A nanobody against Redox-active disulfide protein 2

The starting design is a nanobody that lays its CDR3 loop along Redox-active disulfide protein 2 from Planctomycetia, while its framework leans on a neighbouring helix. All structures and binding effects here are model predictions, so experiments might show something different.

Target sequence: MAKIQVLGTGCSKCGYLLKNAEAVVEERQAGDTVEKVDDIMEVLEFNPSALPALAIDGKVVSVGTVPSPTEIHQLIDQSNQRENL

Starting nanobody: EVQLQASGGGFVQPGGSLRLSCAASGYTDGIALWGWFRQAPGKEREFVSAILADSSGTTYYADSVKGRFTISRDNSKNTVYLQMNSLRAEDTATYYCAPLVELRDSYGGGFRFYWGQGTQVTVSS

Predicted complex (target, then binder):
Amino acid sequence: MAKIQVLGTGCSKCGYLLKNAEAVVEERQAGDTVEKVDDIMEVLEFNPSALPALAIDGKVVSVGTVPSPTEIHQLIDQSNQRENL
Amino acid sequence: EVQLQASGGGFVQPGGSLRLSCAASGYTDGIALWGWFRQAPGKEREFVSAILADSSGTTYYADSVKGRFTISRDNSKNTVYLQMNSLRAEDTATYYCAPLVELRDSYGGGFRFYWGQGTQVTVSS
Repeated sequence: MAKIQVLGTGCSKCGYLLKNAEAVVEERQAGDTVEKVDDIMEVLEFNPSALPALAIDGKVVSVGTVPSPTEIHQLIDQSNQRENL
Repeated sequence: EVQLQASGGGFVQPGGSLRLSCAASGYTDGIALWGWFRQAPGKEREFVSAILADSSGTTYYADSVKGRFTISRDNSKNTVYLQMNSLRAEDTATYYCAPLVELRDSYGGGFRFYWGQGTQVTVSS
């Protein structure tokens, strides 16, 4: 079960990323959650170098791009199995 | 491409004040906000303050500096300022200014921070 956060608003890539993340969560049926983080203070606290950004369990894993649904599946799987940083 | 010049750092005793400035030149179209960030040795860069580039001029501050620091800008000069009062040892860091710039490519629009060289602030007795 992963907490997925899509950081950013006001851009077309931001919307596409949210749609891809929602599709992945729906497809996985694993109790994952996705939320949009559009409050500028919250976004700045993640310290992303670019927007949109994707965070999994509070860790930024993608910036400035729109990962495909396949890539998001992989990022979630990697986050669930990651024991070294 | 946007070019940034941050200045105004120095050595100051606890309780003292400094005023940082950041001037942007070159391509400045599409700036959405100006941010001040800082990085102490061995730590990650952290957010300090931001000001929106729109007519509202809404300001934001990290809790650690709220009430002590004031961000402002001069739209006619593409310059932002950070007035730092009541400085403490924990404010010691390299301070960076960074505009957040809207960029569009073939896949759509997004935003990116541009970083200049920082200016050192040292607060020590």

Residues are numbered sequentially along each chain, without an antibody numbering scheme. The binder's Leu33, Phe47 and Tyr60 cover a helical patch formed by the target's Ile40, Met41 and Leu44. In CDR3, Asp105 makes a salt bridge with target Lys13, and the backbones of Gly109, Phe111 and Phe113 hydrogen-bond to target Lys13, Leu51 and Ser49, respectively. Every swap below is in the binder, and each mutant is compared with the parent sequence, the best design up to that point.

1. Suppose p.Tyr107Ile/p.Gly108Lys were present. Would the nanobody be predicted to become a poorer binder? Prediction: Yes, a poorer one. In the parent sequence, both CDR3 residues only graze the target, Tyr107 at Lys13 and Tyr16, and Gly108 at Ser12 and Lys13. The mutant cannot be placed reliably, and this pair alone does not reveal which swap is responsible.

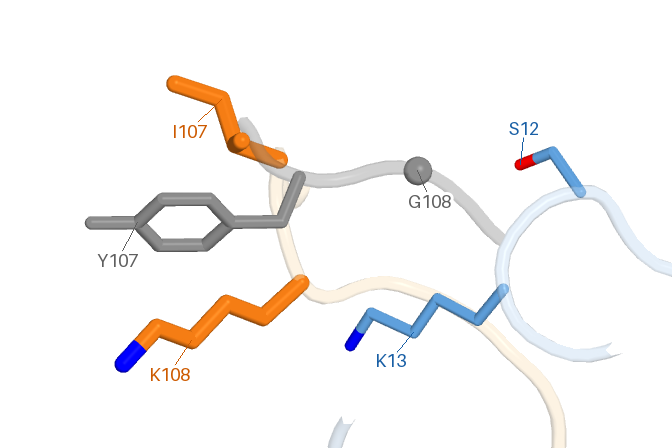
p.Tyr107Ile/p.Gly108Lys laid onto the parent's pose near target Ser12 and Lys13, with old side chains gray, new ones orange and target residues blue. The close-ups each come from a single predicted structure, whose polar contacts are dashed; the description keeps to bonds found in a majority of the models.

2. If p.Ala50Ser/p.Leu100Phe is introduced, what happens to modelled binding? Prediction: It falls sharply. The binder's Ala50, in CDR2, lightly touches target Leu44, and its Leu100 brushes target Leu51. The mutant has no dependable pose. A hydroxyl beside a greasy patch or a ring too bulky for its space could each be at fault.

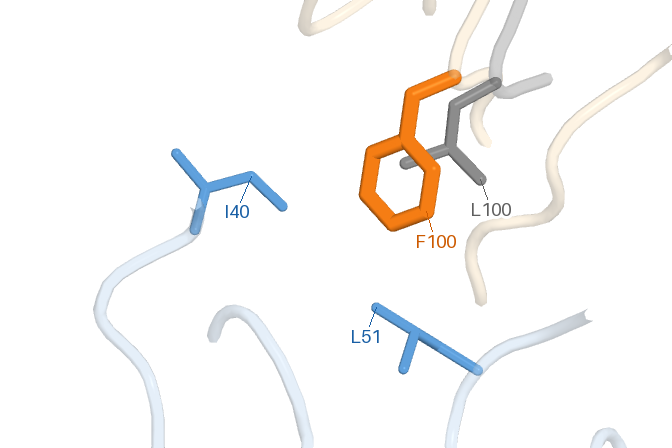
p.Leu100Phe with target Ile40 and Leu51.

3. Relative to the parent sequence, would p.Tyr107Ile alone be expected to raise or lower binding? Prediction: Raise it, most likely. Where tyrosine skimmed target Lys13 and Tyr16, isoleucine settles against both. Its compact, branched side chain probably suits the lysine's hydrocarbon stem and the aromatic ring. This also points to Lys108 as the trouble in the first mutant. Ile107 is carried forward.

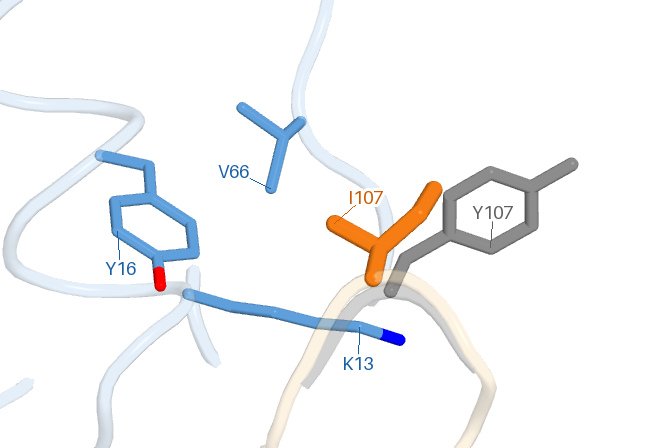
p.Tyr107Ile with target Lys13, Tyr16 and Val66.

4. Is the p.Leu33Ile/p.Glu102Gly/p.Ile107Tyr mutant expected to bind more tightly than the parent sequence? Prediction: No, far less tightly. The swaps remove Ile107 from target Lys13 and Tyr16, reshape a CDR1 residue that lightly touches target Ile40, and replace a glutamate with no lasting target contact. No trustworthy pose emerges. Restoring tyrosine probably contributes, but the other swaps may matter too.

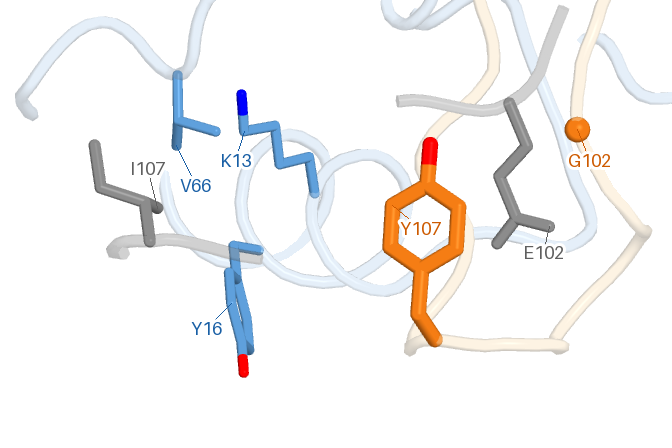
p.Glu102Gly and p.Ile107Tyr laid onto the parent's pose, with target Lys13, Tyr16 and Val66.

5. Suppose the binder carried p.Leu100Thr/p.Gly110Ser. Would its predicted binding be poorer? Prediction: Yes, much poorer. Thr100 loses leucine's faint contact with target Leu51, while Ser110 skims target Cys11, Lys13, Leu51 and Pro52 just as glycine did. The binder's Phe113 even gains contact with target Pro48. These small shifts do not explain so large a drop.

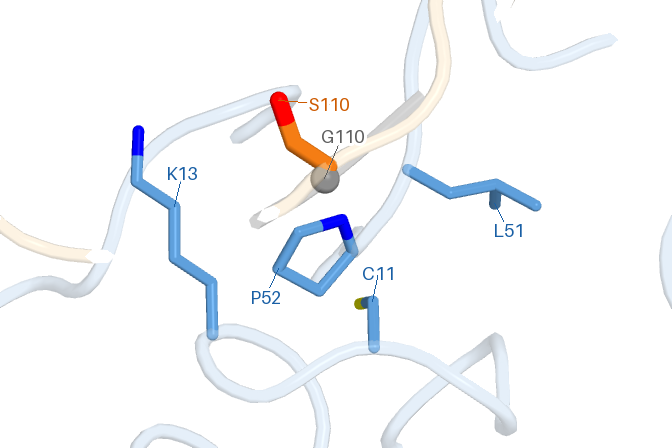
p.Gly110Ser with target Cys11, Lys13, Leu51 and Pro52.

6. What happens to computed binding with p.Leu33Phe/p.Gly109Trp? Prediction: It increases. Phe33 rests on target Ile40 and Leu44, where leucine only grazed Ile40. Trp109 lies against target Gly10, Cys11 and Ser12, keeping the hydrogen bonds to Ser12 and Lys13 and adding another to Ser12's backbone. The binder's Arg45 loses a hydrogen bond to target Asn47. Either ring could help by burying more surface, and both are carried forward.

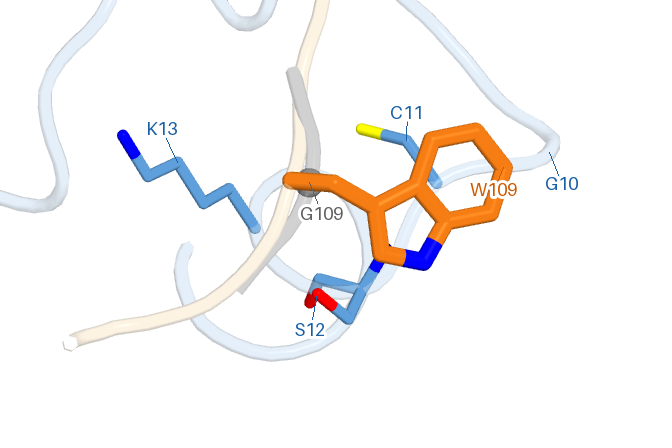
p.Gly109Trp with target Gly10, Cys11, Ser12 and Lys13.

7. Would p.Gly108Lys by itself be expected to raise or lower binding relative to the parent sequence? Prediction: Lower it, and by a lot. Gly108 sits lightly against target Ser12 and Lys13, and with lysine there the model finds no convincing placement. Repulsion from Lys13 is one possibility, but the loop may simply need glycine's small size or backbone freedom.

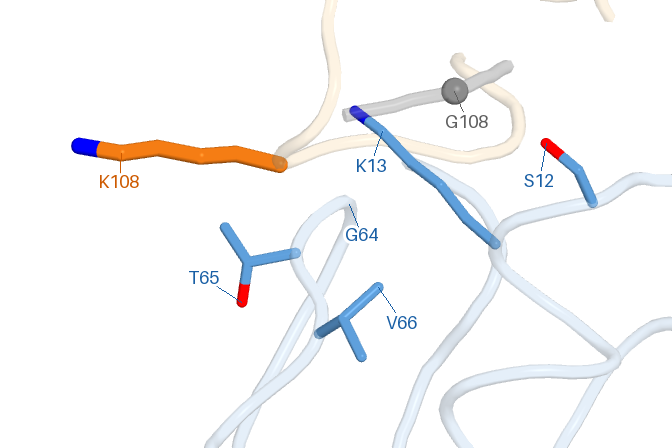
p.Gly108Lys laid onto the parent's pose, with target Ser12, Lys13, Gly64, Thr65 and Val66.

8. Is p.Gly110Pro/p.Phe111Asn/p.Arg112Tyr predicted to grip the target more tightly than the parent sequence does? Prediction: No, far less tightly. In the parent, Phe111 nestles against target Cys11 and Leu51 and pairs with Leu51's backbone, while its two neighbours make only glancing contacts. The mutant's pose is uncertain. Proline may distort this stretch and asparagine removes a hydrophobic ring, but the effects of the three swaps cannot be separated.

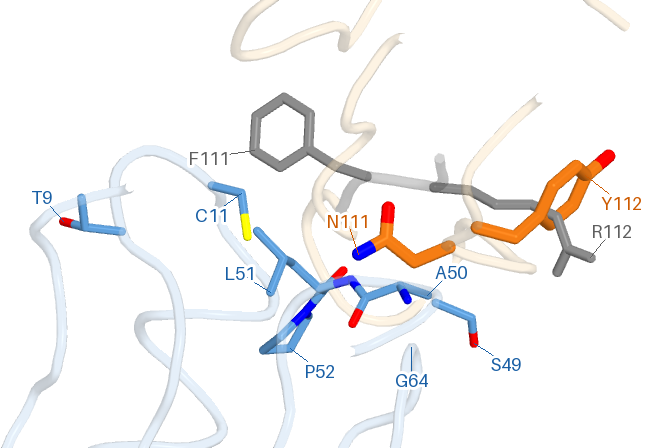
p.Phe111Asn and p.Arg112Tyr laid onto the parent's pose, with target Thr9, Cys11, Ser49 to Pro52 and Gly64.

9. Suppose p.Asp105Asn/p.Ile107Tyr/p.Trp109Pro were present. Would the model see a poorer binder? Prediction: Yes, a much poorer one. Asparagine lacks the charge for the salt bridge to target Lys13, and tyrosine replaces the isoleucine that fits against Lys13 and Tyr16. Proline, rigid and without a backbone NH, takes over a position that hydrogen-bonds to target Ser12 and Lys13. Any of these could explain why no reliable pose is found.

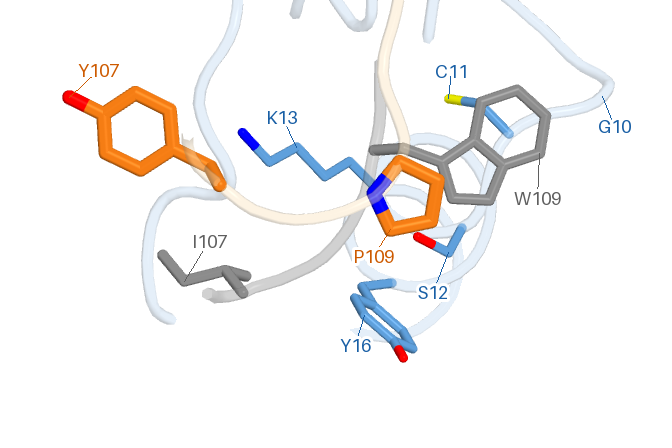
p.Ile107Tyr and p.Trp109Pro laid onto the parent's pose, with target Gly10 to Lys13 and Tyr16.

10. If p.Gly110Trp/p.Phe111Leu is introduced, what happens to predicted binding? Prediction: It goes up. Gly110 offered only faint contacts, whereas Trp110 presses against target Lys13, Ala50 and Gly64. Leu111 keeps phenylalanine's contacts with target Cys11 and Leu51, including the backbone hydrogen bond. The indole plausibly fills unused space, and the smaller leucine may help accommodate it. Both swaps join the parent sequence.

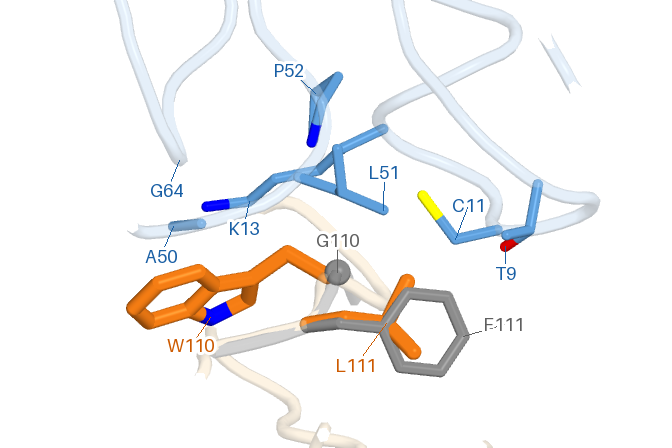
p.Gly110Trp/p.Phe111Leu with target Thr9, Cys11, Lys13, Ala50 to Pro52 and Gly64.

11. Relative to the parent sequence, should p.Phe33Ile/p.Leu100Ala/p.Gly108His raise or lower modelled binding? Prediction: Lower it considerably. Ile33 loses target Leu44 and only skims Ile40, and Ala100 gives up light contacts with target Ile40 and Leu51. His108 now leans on target Lys13 and Tyr16, but Ile107 loses both and the Asp105 salt bridge disappears. Histidine seems to displace its neighbours, though all three swaps may contribute and a new contact between Phe113 and target Leu51 does not compensate.

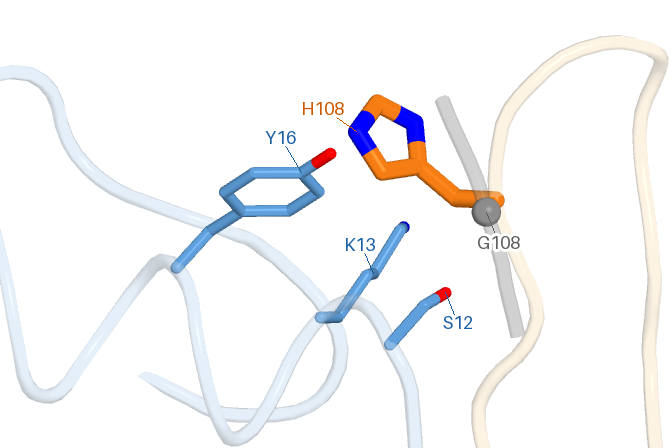
p.Gly108His with target Ser12, Lys13 and Tyr16.

12. Is the p.Ala32Ser/p.Val101Ile/p.Trp109Gly mutant expected to bind more tightly than the parent sequence? Prediction: Yes, more tightly. Positions 32 and 101 make no sustained target contact before or after. Gly109 gives up tryptophan's packing against target Cys11 and Ser12 but keeps the hydrogen bonds to Ser12 and Lys13. The contacts do not account for the gain, though they suggest that the backbone is what matters at 109. All three swaps are kept.

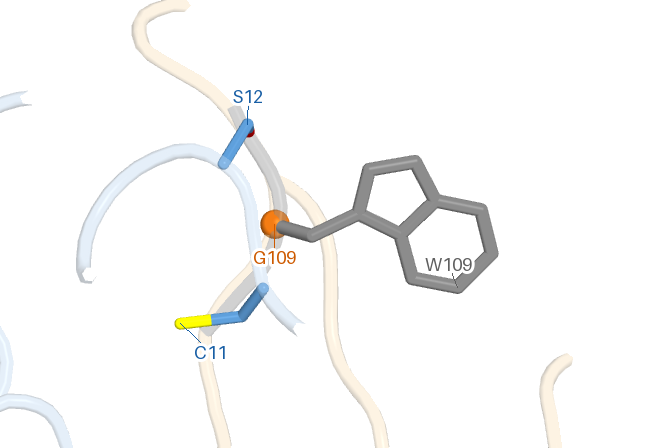
p.Trp109Gly with target Cys11 and Ser12.

13. Suppose p.Leu111Asn were the only swap. Would the binder be predicted to weaken? Prediction: Yes, greatly. Asn111 retains the backbone hydrogen bond to target Leu51 but no longer fits snugly against Cys11 and Leu51, and the binder's Tyr60 loses target Ile40. Asparagine is close to leucine in size, so its polarity is the likely problem in this hydrophobic spot.

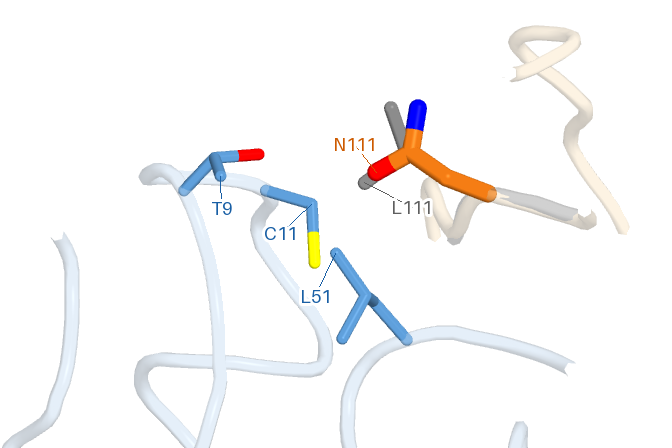
p.Leu111Asn with target Thr9, Cys11 and Leu51.

14. What becomes of modelled binding when p.Gly108Ile is introduced? Prediction: It drops steeply. Glycine's light touch on target Ser12 and Lys13 gives way to a mutant that cannot be docked with confidence. Isoleucine is uncharged, so repulsion cannot be the whole story at this position. Crowding or a strained backbone would fit lysine, histidine and isoleucine alike.

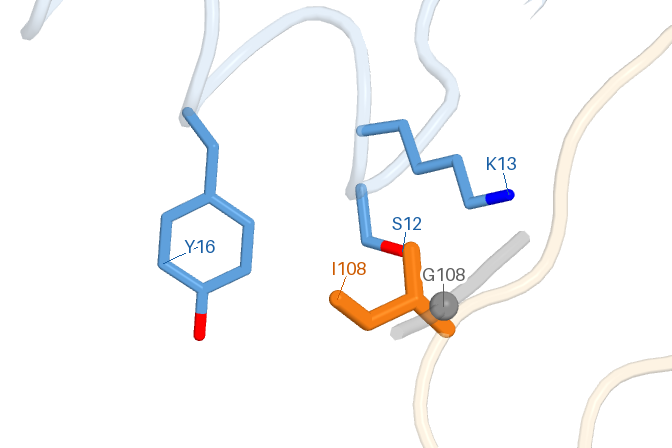
p.Gly108Ile with target Ser12, Lys13 and Tyr16.

15. Would p.Trp110Gly be expected to raise or lower binding relative to the parent sequence? Prediction: Lower it a great deal. The ring's contacts with target Lys13, Ala50 and Gly64 are replaced by glancing ones with Cys11, Lys13 and Leu51, and the binder's Leu111 slips off Cys11. This single swap shows how much the modelled interface relies on Trp110, which may also hold its neighbour in place.

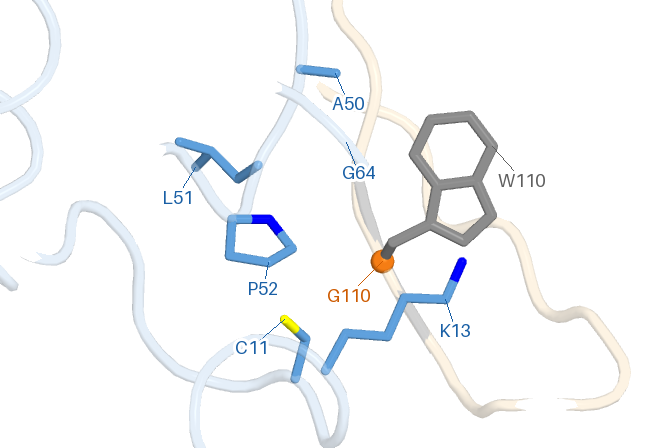
p.Trp110Gly with target Cys11, Lys13, Ala50 to Pro52 and Gly64.

16. Does the model have p.Gly108Glu binding more tightly than the parent sequence? Prediction: No, much less tightly. Gly108 lies beside target Ser12 and Lys13, so a negative charge might seem welcome, yet no credible pose results. With positive, negative and neutral replacements all faring poorly, the likeliest reading is that this part of the loop needs glycine itself.

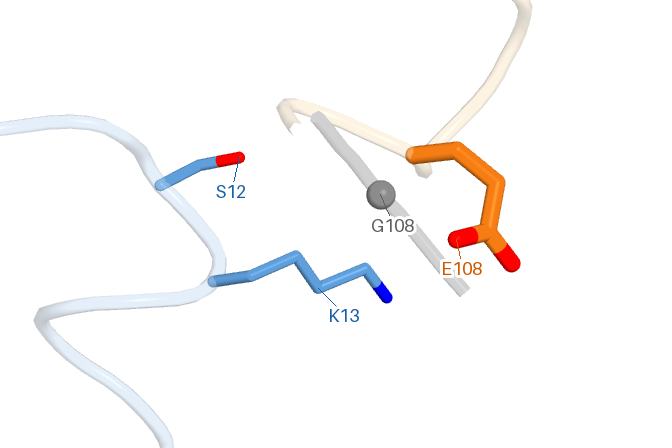
p.Gly108Glu with target Ser12 and Lys13.

17. Suppose p.Phe33Leu were present. Would the nanobody be a poorer binder in the model? Prediction: Yes, a poorer one. Leucine still contacts target Ile40 but loses Leu44. The binder's Arg45 regains its hydrogen bond to target Asn47 and Phe113 settles against target Ser49, without making up the difference. The larger ring probably helps by spanning both hydrophobic helix residues, and Phe33 stays.

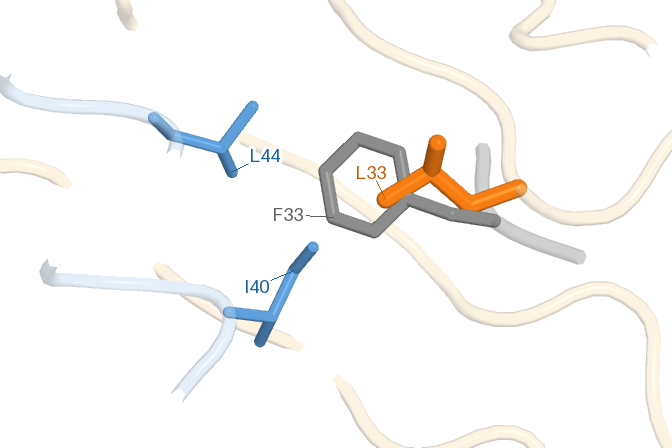
p.Phe33Leu with target Ile40 and Leu44.

The best design overall is mutant 12, which differs from the start by p.Ala32Ser/p.Leu33Phe/p.Val101Ile/p.Tyr107Ile/p.Gly110Trp/p.Phe111Leu. Its predicted binding is far better than the starting design's, and its interface is modelled with confidence.

Final nanobody: EVQLQASGGGFVQPGGSLRLSCAASGYTDGISFWGWFRQAPGKEREFVSAILADSSGTTYYADSVKGRFTISRDNSKNTVYLQMNSLRAEDTATYYCAPLIELRDSIGGWLRFYWGQGTQVTVSS

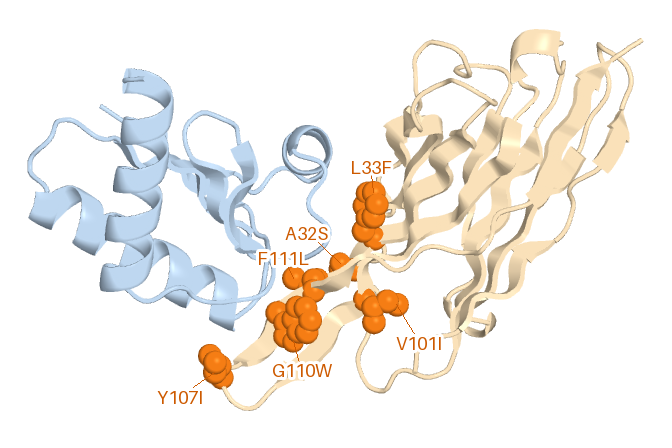
The whole final complex, with the target pale blue, the binder pale orange and side chains that differ from the start as orange spheres.

On the target's helical patch of Ile40, Met41 and Leu44, the predictions favor aromatic cover. The binder supplies it with Phe33, Phe37, Phe47, Tyr60 and Phe113, and at 33 phenylalanine is preferred to leucine. Around target Lys13, they favor a compact hydrophobe at binder position 107, which also meets Tyr16, and a large ring at 110, which reaches Ala50 and Gly64. Target Cys11 and Leu51 call for a nonpolar side chain at 111, such as leucine. The best design also retains the Asp105 salt bridge and the backbone hydrogen bonds from 109, 111 and 113 to target Lys13, Leu51 and Ser49.

The predictions argue against replacing Gly108, making 111 polar or stripping the ring from 110. Bulk at 109 appears unnecessary. Prolines at 109 or 110 and replacements for Leu100 appear only alongside other swaps, but every such mutant is predicted to bind far worse, so they deserve caution.